# A helical minibinder against an NlpC/P60 protein from Paraclostridium

The surface covered by this binder on its target, an NlpC/P60 domain-containing protein from Paraclostridium, ran from an N-terminal helix across a group of loops bearing a tryptophan, several aliphatic side chains and a few charges. The binder, 80 residues long, laid two helices over it. All structures and binding effects described here were computed, not measured.

Target sequence: MDSLQTLQSNINSSKINNCNQTSNKNSAENTLVNTVKPAEKSNINTSASNDMDKAVELIESKVGNKYVWGATGPNSFDCSGLVQYVYKNALGKDIPRTSYEQSKFGKAVDKKDLQVGDLVFFDTMGKGRVSHVGMYVGNNEFVHAANEKSGIKKSKLTGYYETHYKGARRP

Starting binder sequence: SEALKKKLLAQLKDMRKDMNKAYKNFNKRARRYERKGRREGSLSKKDRKKFKRFKRAKLEEYHDYMDMLDDLERKVRAAN

In silico complex, binder last:
């Protein structure tokens, strides 16, 4: 049986949208474009490099940006939209739109073998399936669109995210 | 304590409202996007099929989130 303090932590980590803060009713219209069409080119050099350093630079440049449920960039994102945007714009790679589909894409990676750029997956809804994704950036840290309160942030693979970890993929 | 329990139940109630608002706003944006694509002929049959799958996935995510809130509410009410 979970304590109230443990439940409080789980509830705070599970918020995906503060709708009271989504009164900016027109800003998300452009974010749905990326659902079926490629993201706009970023200001990151997309020459033939496809370097993971560029992917890290791009995803870290989004830290502090807003989370919007269903968004795929360039300025606001949900979890799977963020990593999709980064892979397309920094590496020229198309990955699936949803975190569930992303969790089956590419090569499976053991946690001990994580490398920068790998996608890390979590079950944040208690259904026994992937519902959240971020990009590993080294030092036991990943960048993700966490929720509307926190936005896009860097988190450690400890505590809540260690307990809810569901695997990794290398697209 | 009972004070913390009441606070958490209120938070869960607000989270339900937030998710319902997010889903409503998503559907409004989705309908607008589809109407524009039809009017301008800018979405292929493949694009429309992909978008329909995406909408279905978001509906499933909505239900999973609401199920999670129901489970959390039960746990909060049962906690010491």
């Amino acid at each position: 049986m979970d304590s109230l303090q443990t439940l409080q932590s789980n509830i705070n980590s599970s918020k995906i949208n503060n709708c009271n803060q989504t009164s900016n009713k027109n800003s998300a219209e452009n974010t749905l474009v990326n659902t079926v069409k490629p993201a706009e080119k970023s200001n990151i050099n997309t020459s033939a490099s496809n370097d993971m350093d560029k992917a890290v630079e791009l995803i870290e440049s989004k830290v502090g940006n807003k989370y919007v449920w269903g968004a795929t960039g360039p300025n606001s994102f949900d979890c799977s939209g963020l990593v999709q945007y980064v892979y397309k714009n920094a590496l020229g790679k198309d990955i699936p739109r949803t975190s569930y589909e992303q969790s089956k894409f590419g090569k499976a990676v053991d946690k001990k073998d994580l490398q920068v750029g790998d996608l890390v997956f979590f079950d944040t809804m208690g259904k026994g399936r992937v519902s959240h994704v971020g990009m590993y950036v080294g030092n036991n840290e990943f960048v993700h669109a966490a929720n509307e309160k926190s936005g896009i942030k860097k988190s450690k693979l400890t505590g809540y995210y260690e307990t809810h970890y569901k695997g990794a993929r290398r697209p | 304590s009972e004070a913390l329990k009441k606070k958490l139940l209120a938070q869960l109630k607000d989270m339900r409202k937030d998710m319902n608002k997010a889903y409503k706003n998503f559907n409004k944006r989705a309908r607008r996007y589809e109407r524009k694509g039809r009017r301008e002929g800018s979405l292929s049959k493949k694009d429309r099929k992909k978008f329909k799958r995406f909408k279905r996935a978001k509906l499933e995510e909505y239900h999973d989130y609401m199920d999670m809130l129901d489970d959390l509410e039960r746990k909060v009410r049962a906690a010491n």

In the starting model, the binder's Leu4, Leu8, Leu12, Leu72, Val76 and Ala79 lay along the target helix. Its Met19, Ala22, Tyr23, Phe26, Lys58 and Glu61 gathered around target Trp69, while its Glu60, Asp64 and Asp67 faced target Lys127 and Arg129. Each mutant was made from the best design so far, the baseline, and compared with it. Replacements always refer to the binder.

## The Trp69 loop and the neighbouring Leu32 patch

With R29I/K50I/Y65W, the binder was predicted to grip the target worse. Binder Arg29 had rested against target Leu32 and hydrogen-bonded to the Trp69 backbone, a bond that an isoleucine side chain cannot make. Binder Lys50 had touched target Val36, and binder Tyr65 had met target Ile16 and Met125. The mutant could not be placed reliably, so the missing hydrogen bond was only one possible cause.

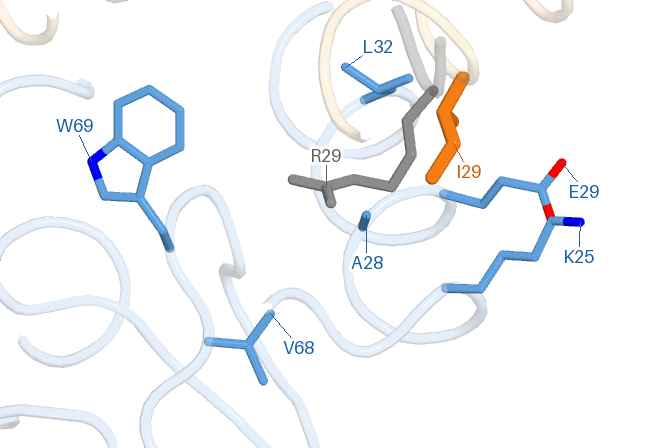
R29I near target Leu32, Val68 and Trp69, with the old side chain in gray, the new one in orange and target residues in blue. In every panel, a dashed line is a polar contact in that particular model; the text counts only contacts that most of the models share.

Incorporating K58R/A78Q reduced the predicted affinity. On binder helix 2, Lys58 had lain against target Trp69 and formed a salt bridge with Asp78, whereas binder Ala78 had only grazed target Met1. Arginine keeps the charge, but its broader tip may have fitted poorly beside the tryptophan. With an uncertain pose and a second replacement present, that remained a guess.

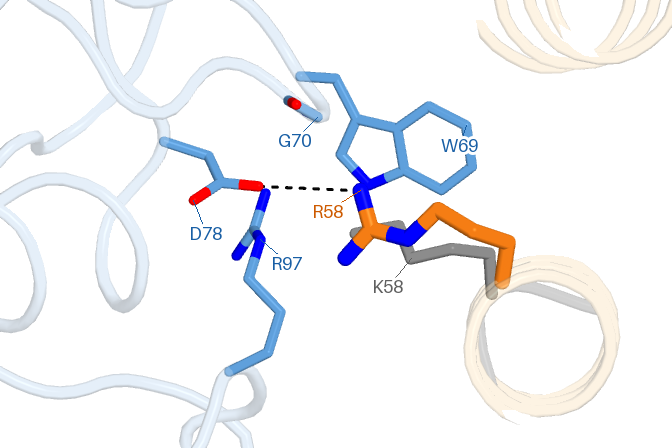
K58R beside target Trp69, Gly70, Asp78 and Arg97.

R29K/Y33I/E60D appeared to impair binding in the model. Besides altering Arg29, it removed the binder ring that had covered target Leu32 and Val36, and shortened the acid paired with target Arg129. No dependable pose emerged. Since every charge was preserved, side-chain reach and shape probably mattered somewhere in this set.

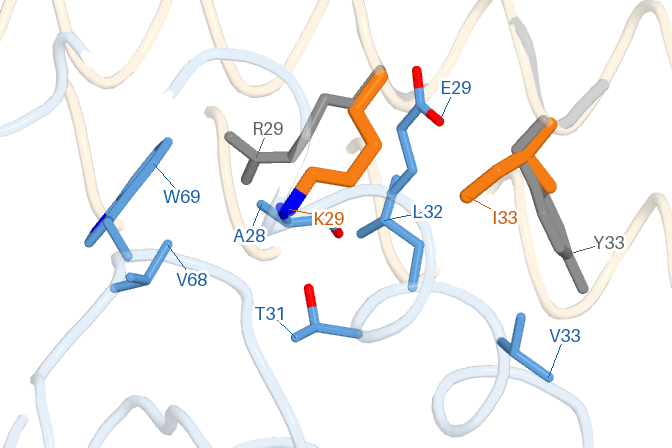
R29K/Y33I laid onto the earlier design's pose, near target Leu32, Val33 and Trp69.

With K5R/K21E/R32K, the computed hold on the target was essentially unchanged. On binder helix 1, Arg5 settled against target Leu4, which the lysine had only brushed. Binder Glu21 gave up glancing contacts with target Asn20 and Thr22, and position 32 had no stable partner before or after. Nearby, binder Tyr33 and Ser42 lost contacts while Phe51 and Phe54 gained some. The replaced positions seemed peripheral, and the starting design remained the baseline.

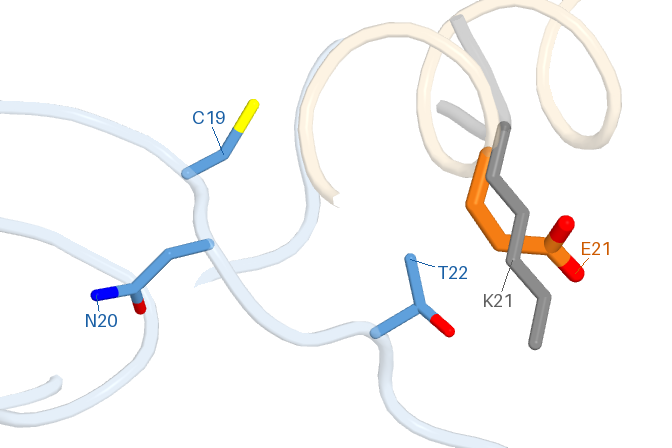
K21E near target Cys19, Asn20 and Thr22.

With Y23F/Y33F, the binder was predicted to grip about as well as before. Binder Phe23 still met target Trp69, and binder Phe33 kept target Leu32 and Val36 while adding Val33, although binder Phe26 slipped off Leu32. The rings apparently did the packing without much help from their hydroxyls. Neither replacement was kept.

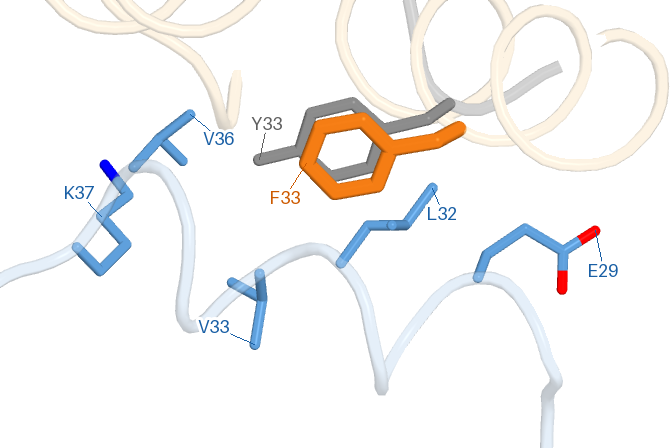
Y33F beside target Leu32, Val33, Val36 and Lys37.

## The loop after the target helix and the central aromatic cluster

Incorporating D18S/L69M boosted the predicted affinity, and this mutant became the baseline. On binder helix 1, Asp18 had leaned on target Asn17, while the serine only skimmed Asn20. Binder position 69 made no persistent contact as either residue. Elsewhere, binder Lys5 gained target Leu4, but binder Met19 and Lys75 lost target Ile16 and Asp2, respectively. These contacts did not explain the gain.

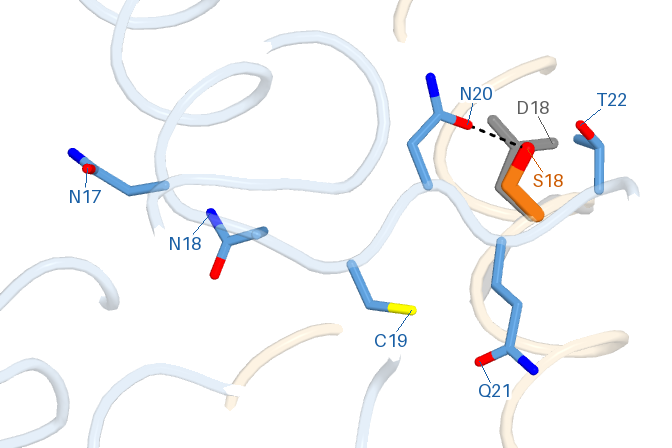
D18S alongside the target loop from Asn17 to Thr22.

R29K/E61I appeared to impair modelled binding severely. Both original binder residues had hydrogen-bonded to target Trp69, Arg29 to its backbone, and Glu61 had also lain against that tryptophan and target Met125. Isoleucine offers no hydrogen-bonding group, and lysine lacks arginine's geometry. The mutant had no trustworthy pose, but disruption of these polar anchors was a plausible cause.

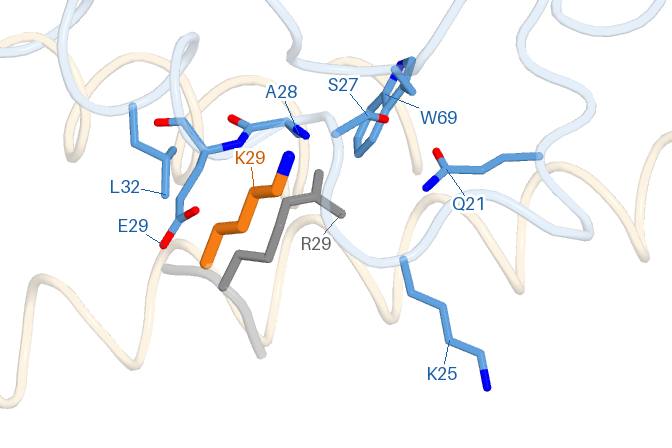
R29K laid onto the earlier design's pose, near target Glu29, Leu32 and Trp69.

With Y23L/D47E/F51W, the predicted hold tightened, and all three replacements were carried forward. Binder Leu23 stayed against target Trp69, and binder Tyr62 now joined it, perhaps because the smaller leucine let the helices close differently around the indole. On helix 2, Glu47 and Trp51 both lost contact with target Val36, though Trp51 retained target Leu32. Binder Lys21 also picked up target Gln21. No single replacement could take the credit.

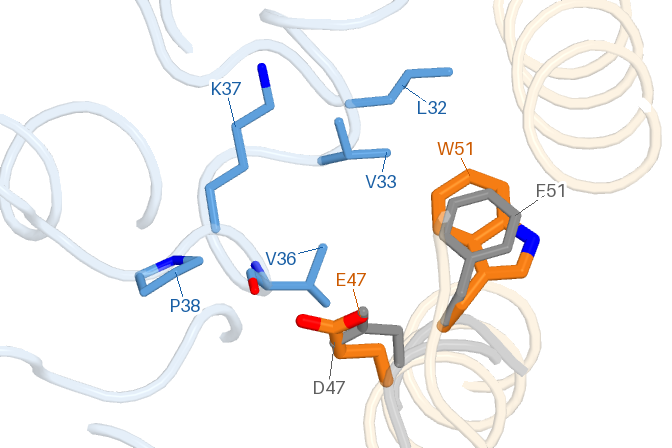
D47E/F51W near target Leu32, Val33, Val36 and Lys37.

With M15N/S18D/W51F, the modelled grip was worse. In the baseline, binder Met15 had spanned target Ile11, Lys15 and Asn18, and binder Ser18 had hydrogen-bonded to the backbone of target Cys19. The new Asn15 kept target Lys15 and bonded to Ser14, while the new Asp18 formed a salt bridge with that lysine and touched target Ile16. The ring at binder position 51 moved from target Leu32 to Val33. New polar contacts must repay the cost of shedding water, and these may not have done so.

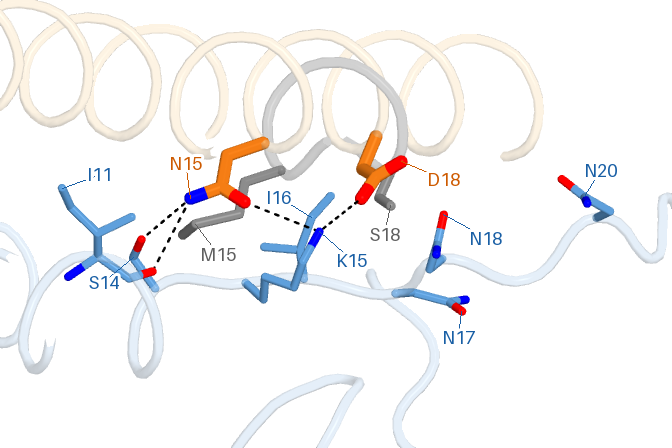
M15N/S18D near target Ile11, Ser14, Lys15, Ile16 and Asn18.

Incorporating M19K/F54W/L72F sharply reduced the computed affinity. Binder Met19 had sat against target Trp69, whereas the lysine merely brushed target Asn18, Asn20 and Gln21. On helix 2, Trp54 met target Leu32 instead of Arg97, and Phe72 added target Asn10 and Ser14 to the existing Ile11 contact. The larger rings apparently could not compensate for lost packing on the target's tryptophan and arginine.

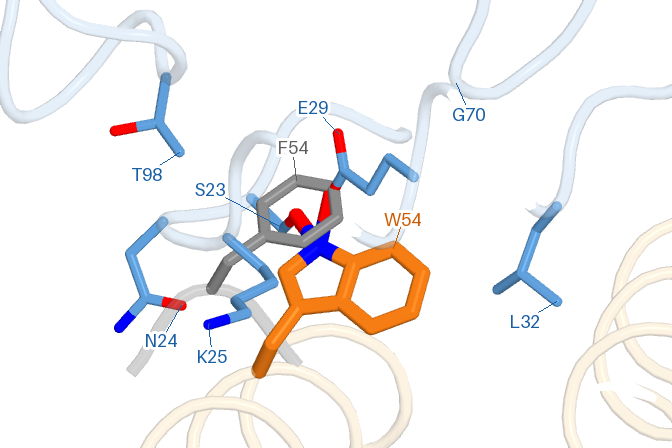
F54W near target Glu29, Leu32, Gly70 and Thr98.

K7L/F26Y/K50I appeared to weaken binding in the prediction. Binder position 7 remained at the fringe of target Gln8, and binder Ile50 gained target Val36. Binder Tyr26 kept target Trp69 but exchanged Gly70 for Leu32, while binder Met15 lost target Asn18. A hydroxyl may have been unwelcome in this largely nonpolar cluster, although F26Y was never tested alone.

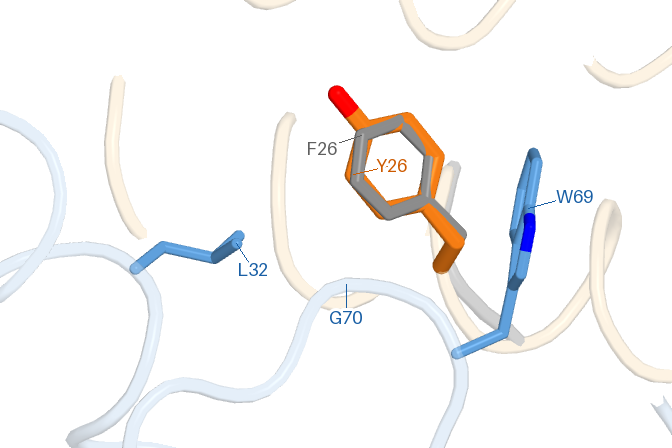
F26Y beside target Leu32, Trp69 and Gly70.

With K21Q/L23F/W51L, the predicted hold loosened. Binder Gln21 left target Gln21 and only grazed Asn18, binder Phe23 remained on target Trp69, and binder Leu51 traded target Leu32 for Val36. A salt bridge formed between binder Glu47 and target Lys37, but helix 1 lost contacts with target Asn18, Cys19 and Gly70. Poorer seating of that helix may have outweighed the new ion pair.

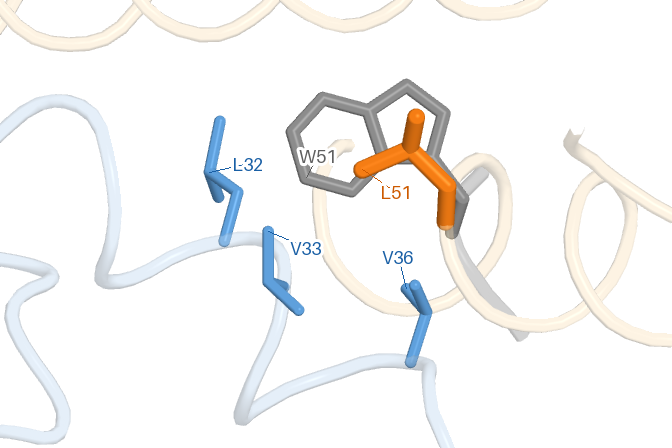
W51L beside target Leu32, Val33 and Val36.

With K21N/F54L, the binder was expected to grip far worse. Binder Asn21 touched target Cys19 instead of Gln21, and binder Met15 and Ser18 lost their links to target Asn18 and Cys19. Binder Leu54 still reached target Arg97, but leucine lacks the aromatic face that can interact favorably with a guanidinium group. Because position 21 had earlier tolerated a charge reversal, F54L was the likelier cause, though that tolerance was seen in a different baseline.

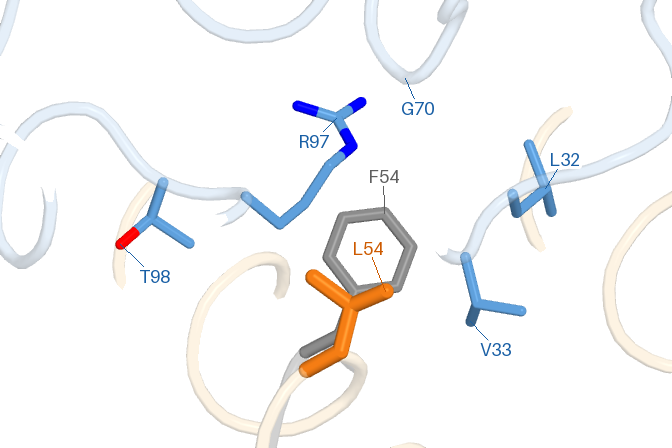
F54L near target Leu32, Gly70, Arg97 and Thr98.

Incorporating M15G/N25D/W51F raised the predicted affinity, giving a new baseline. Binder Gly15 surrendered the methionine's packing and only skirted target Ile16 and Asn18, while binder Asp25 lost faint contacts with target Gln21 and Thr22. On helix 2, the restored Phe51 covered target Leu32 and Val33, binder Met68 and Met69 gained target Ile16, and binder Glu61 paired with target Lys15, although binder Arg53 lost its salt bridge to target Glu101. Glycine usually costs helix stability, but here it may have made room for the target loop to settle against helix 2.

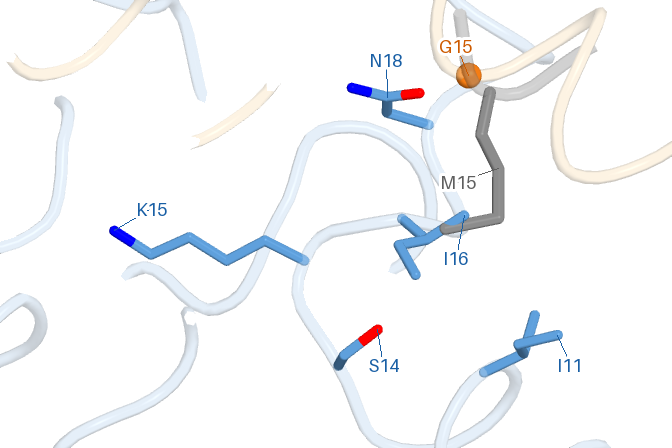
M15G near target Ile11, Lys15, Ile16 and Asn18.

## The charged edges

A30F/K75T appeared to impair computed binding. Near the end of binder helix 2, Thr75 kept contact with target Leu7 but could not reproduce the lysine's salt bridge to target Asp2. Binder Phe30 pressed on target Leu32, which alanine had scarcely reached, while binder Phe51 lost target Leu32 and Val33. Either the missing charge or competition between the rings could have been responsible, despite a new hydrogen bond from binder Ser18 to target Glu148.

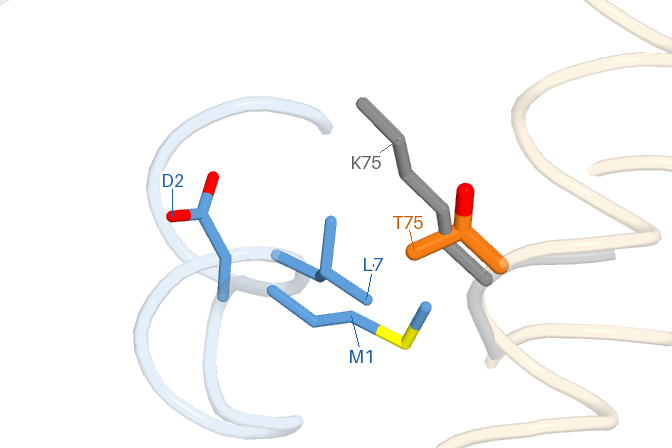
K75T beside target Met1, Asp2 and Leu7.

With A57H/D64Q, the modelled hold loosened greatly. Binder His57 made fuller contact with target Thr98 than alanine had. Binder Gln64 stayed against target Lys127 but lost the aspartate's salt bridge to Arg129. The bridges from binder Asp67 to target Lys127 and from binder Glu61 to target Lys15 also disappeared, although binder Asp71 picked up Lys127. Removing an acid opposite this basic loop probably hurt, but the bulkier histidine may have contributed.

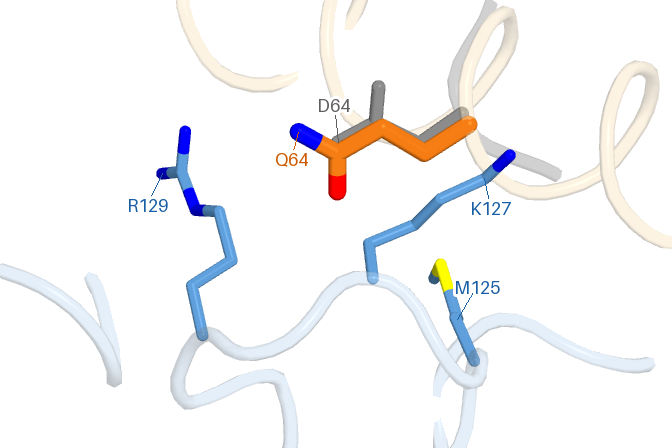
D64Q beside target Met125, Lys127 and Arg129.

## The nonpolar contacts around Trp69 and Arg97

With G15L/M19W/F51W, the predicted grip was far worse. All three replacements added bulk: at binder Gly15 near target Ile16, at binder Met19 against target Trp69, and at binder Phe51 against target Leu32 and Val33. Crowding was a reasonable inference, though the pose was too uncertain to show it. Trp51 had belonged to an earlier baseline, which made the other two more suspect.

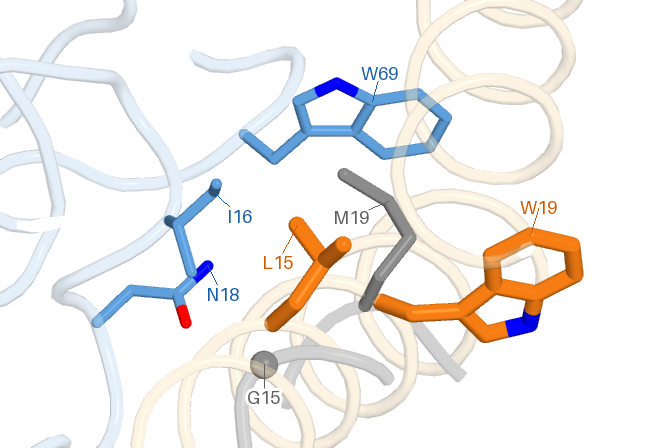
G15L/M19W laid onto the earlier design's pose, near target Ile16, Asn18 and Trp69.

Incorporating A22I/F54L/V76I greatly reduced the expected affinity. Binder Ala22 had fitted against target Trp69, binder Phe54 against target Leu32 and Arg97, and binder Val76 against target Leu7. The new contacts could not be established. The result again suggested a need for Phe54, although a branched isoleucine might also have crowded the target tryptophan.

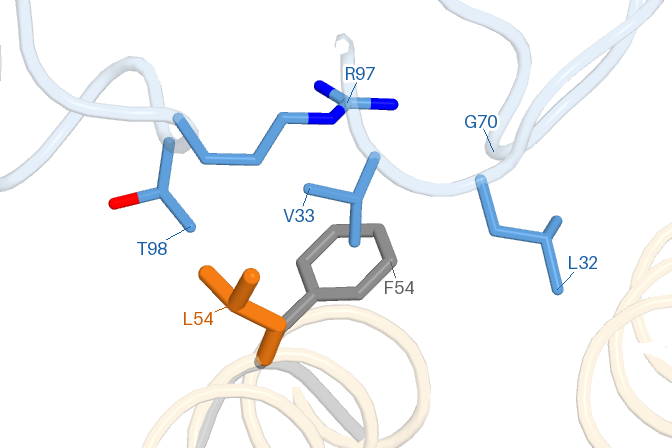
F54L laid onto the earlier design's pose, near target Leu32, Arg97 and Thr98.

## The interface as a whole

The best design was the baseline reached with M15G/N25D/W51F. It carried M15G/D18S/Y23L/N25D/D47E/L69M relative to the start, position 51 having returned to phenylalanine. It was predicted to bind far better than the starting design, with a confidently modelled interface.

Final binder sequence: SEALKKKLLAQLKDGRKSMNKALKDFNKRARRYERKGRREGSLSKKERKKFKRFKRAKLEEYHDYMDMMDDLERKVRAAN

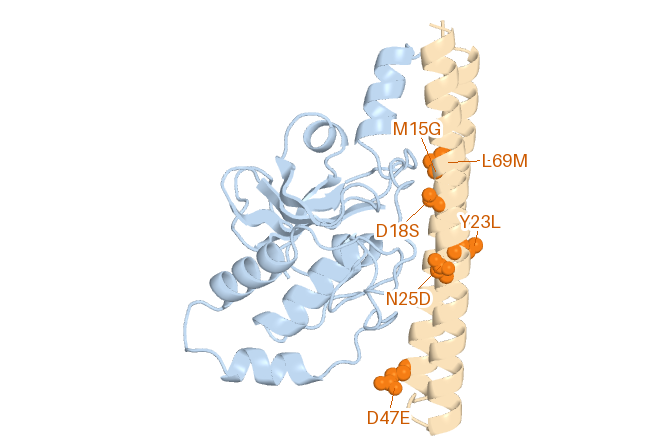
The whole final complex, with the target in pale blue, the binder in pale orange and side chains that differ from the start as orange spheres.

The predictions favored a binder that enclosed target Trp69 with Met19, a small Ala22, Leu23, Phe26 and Tyr62, and secured its loop through the polar ends of Arg29, Lys58 and Glu61. Beside that cluster, they favored phenylalanine at binder position 54, against target Leu32 and Arg97, while the preference at position 51 remained unresolved. Binder leucines 4, 8 and 12 and Val76 covered the target helix. With glycine at binder position 15, the bulky Tyr65, Met68, Met69 and Leu72 gathered around target Ile16. At the edges, the favored design kept acids at 60, 64 and 67 opposite target Lys127 and Arg129, and a lysine at 75 opposite target Asp2.

Because replacements always came in groups, these individual preferences were inferences. The predictions argued most consistently against replacing binder Phe54, Met19 or Arg29. They also disfavored neutralizing binder Glu61, Asp64 or Lys75, adding bulk around the target tryptophan, and gaining peripheral contacts at the expense of that central packing.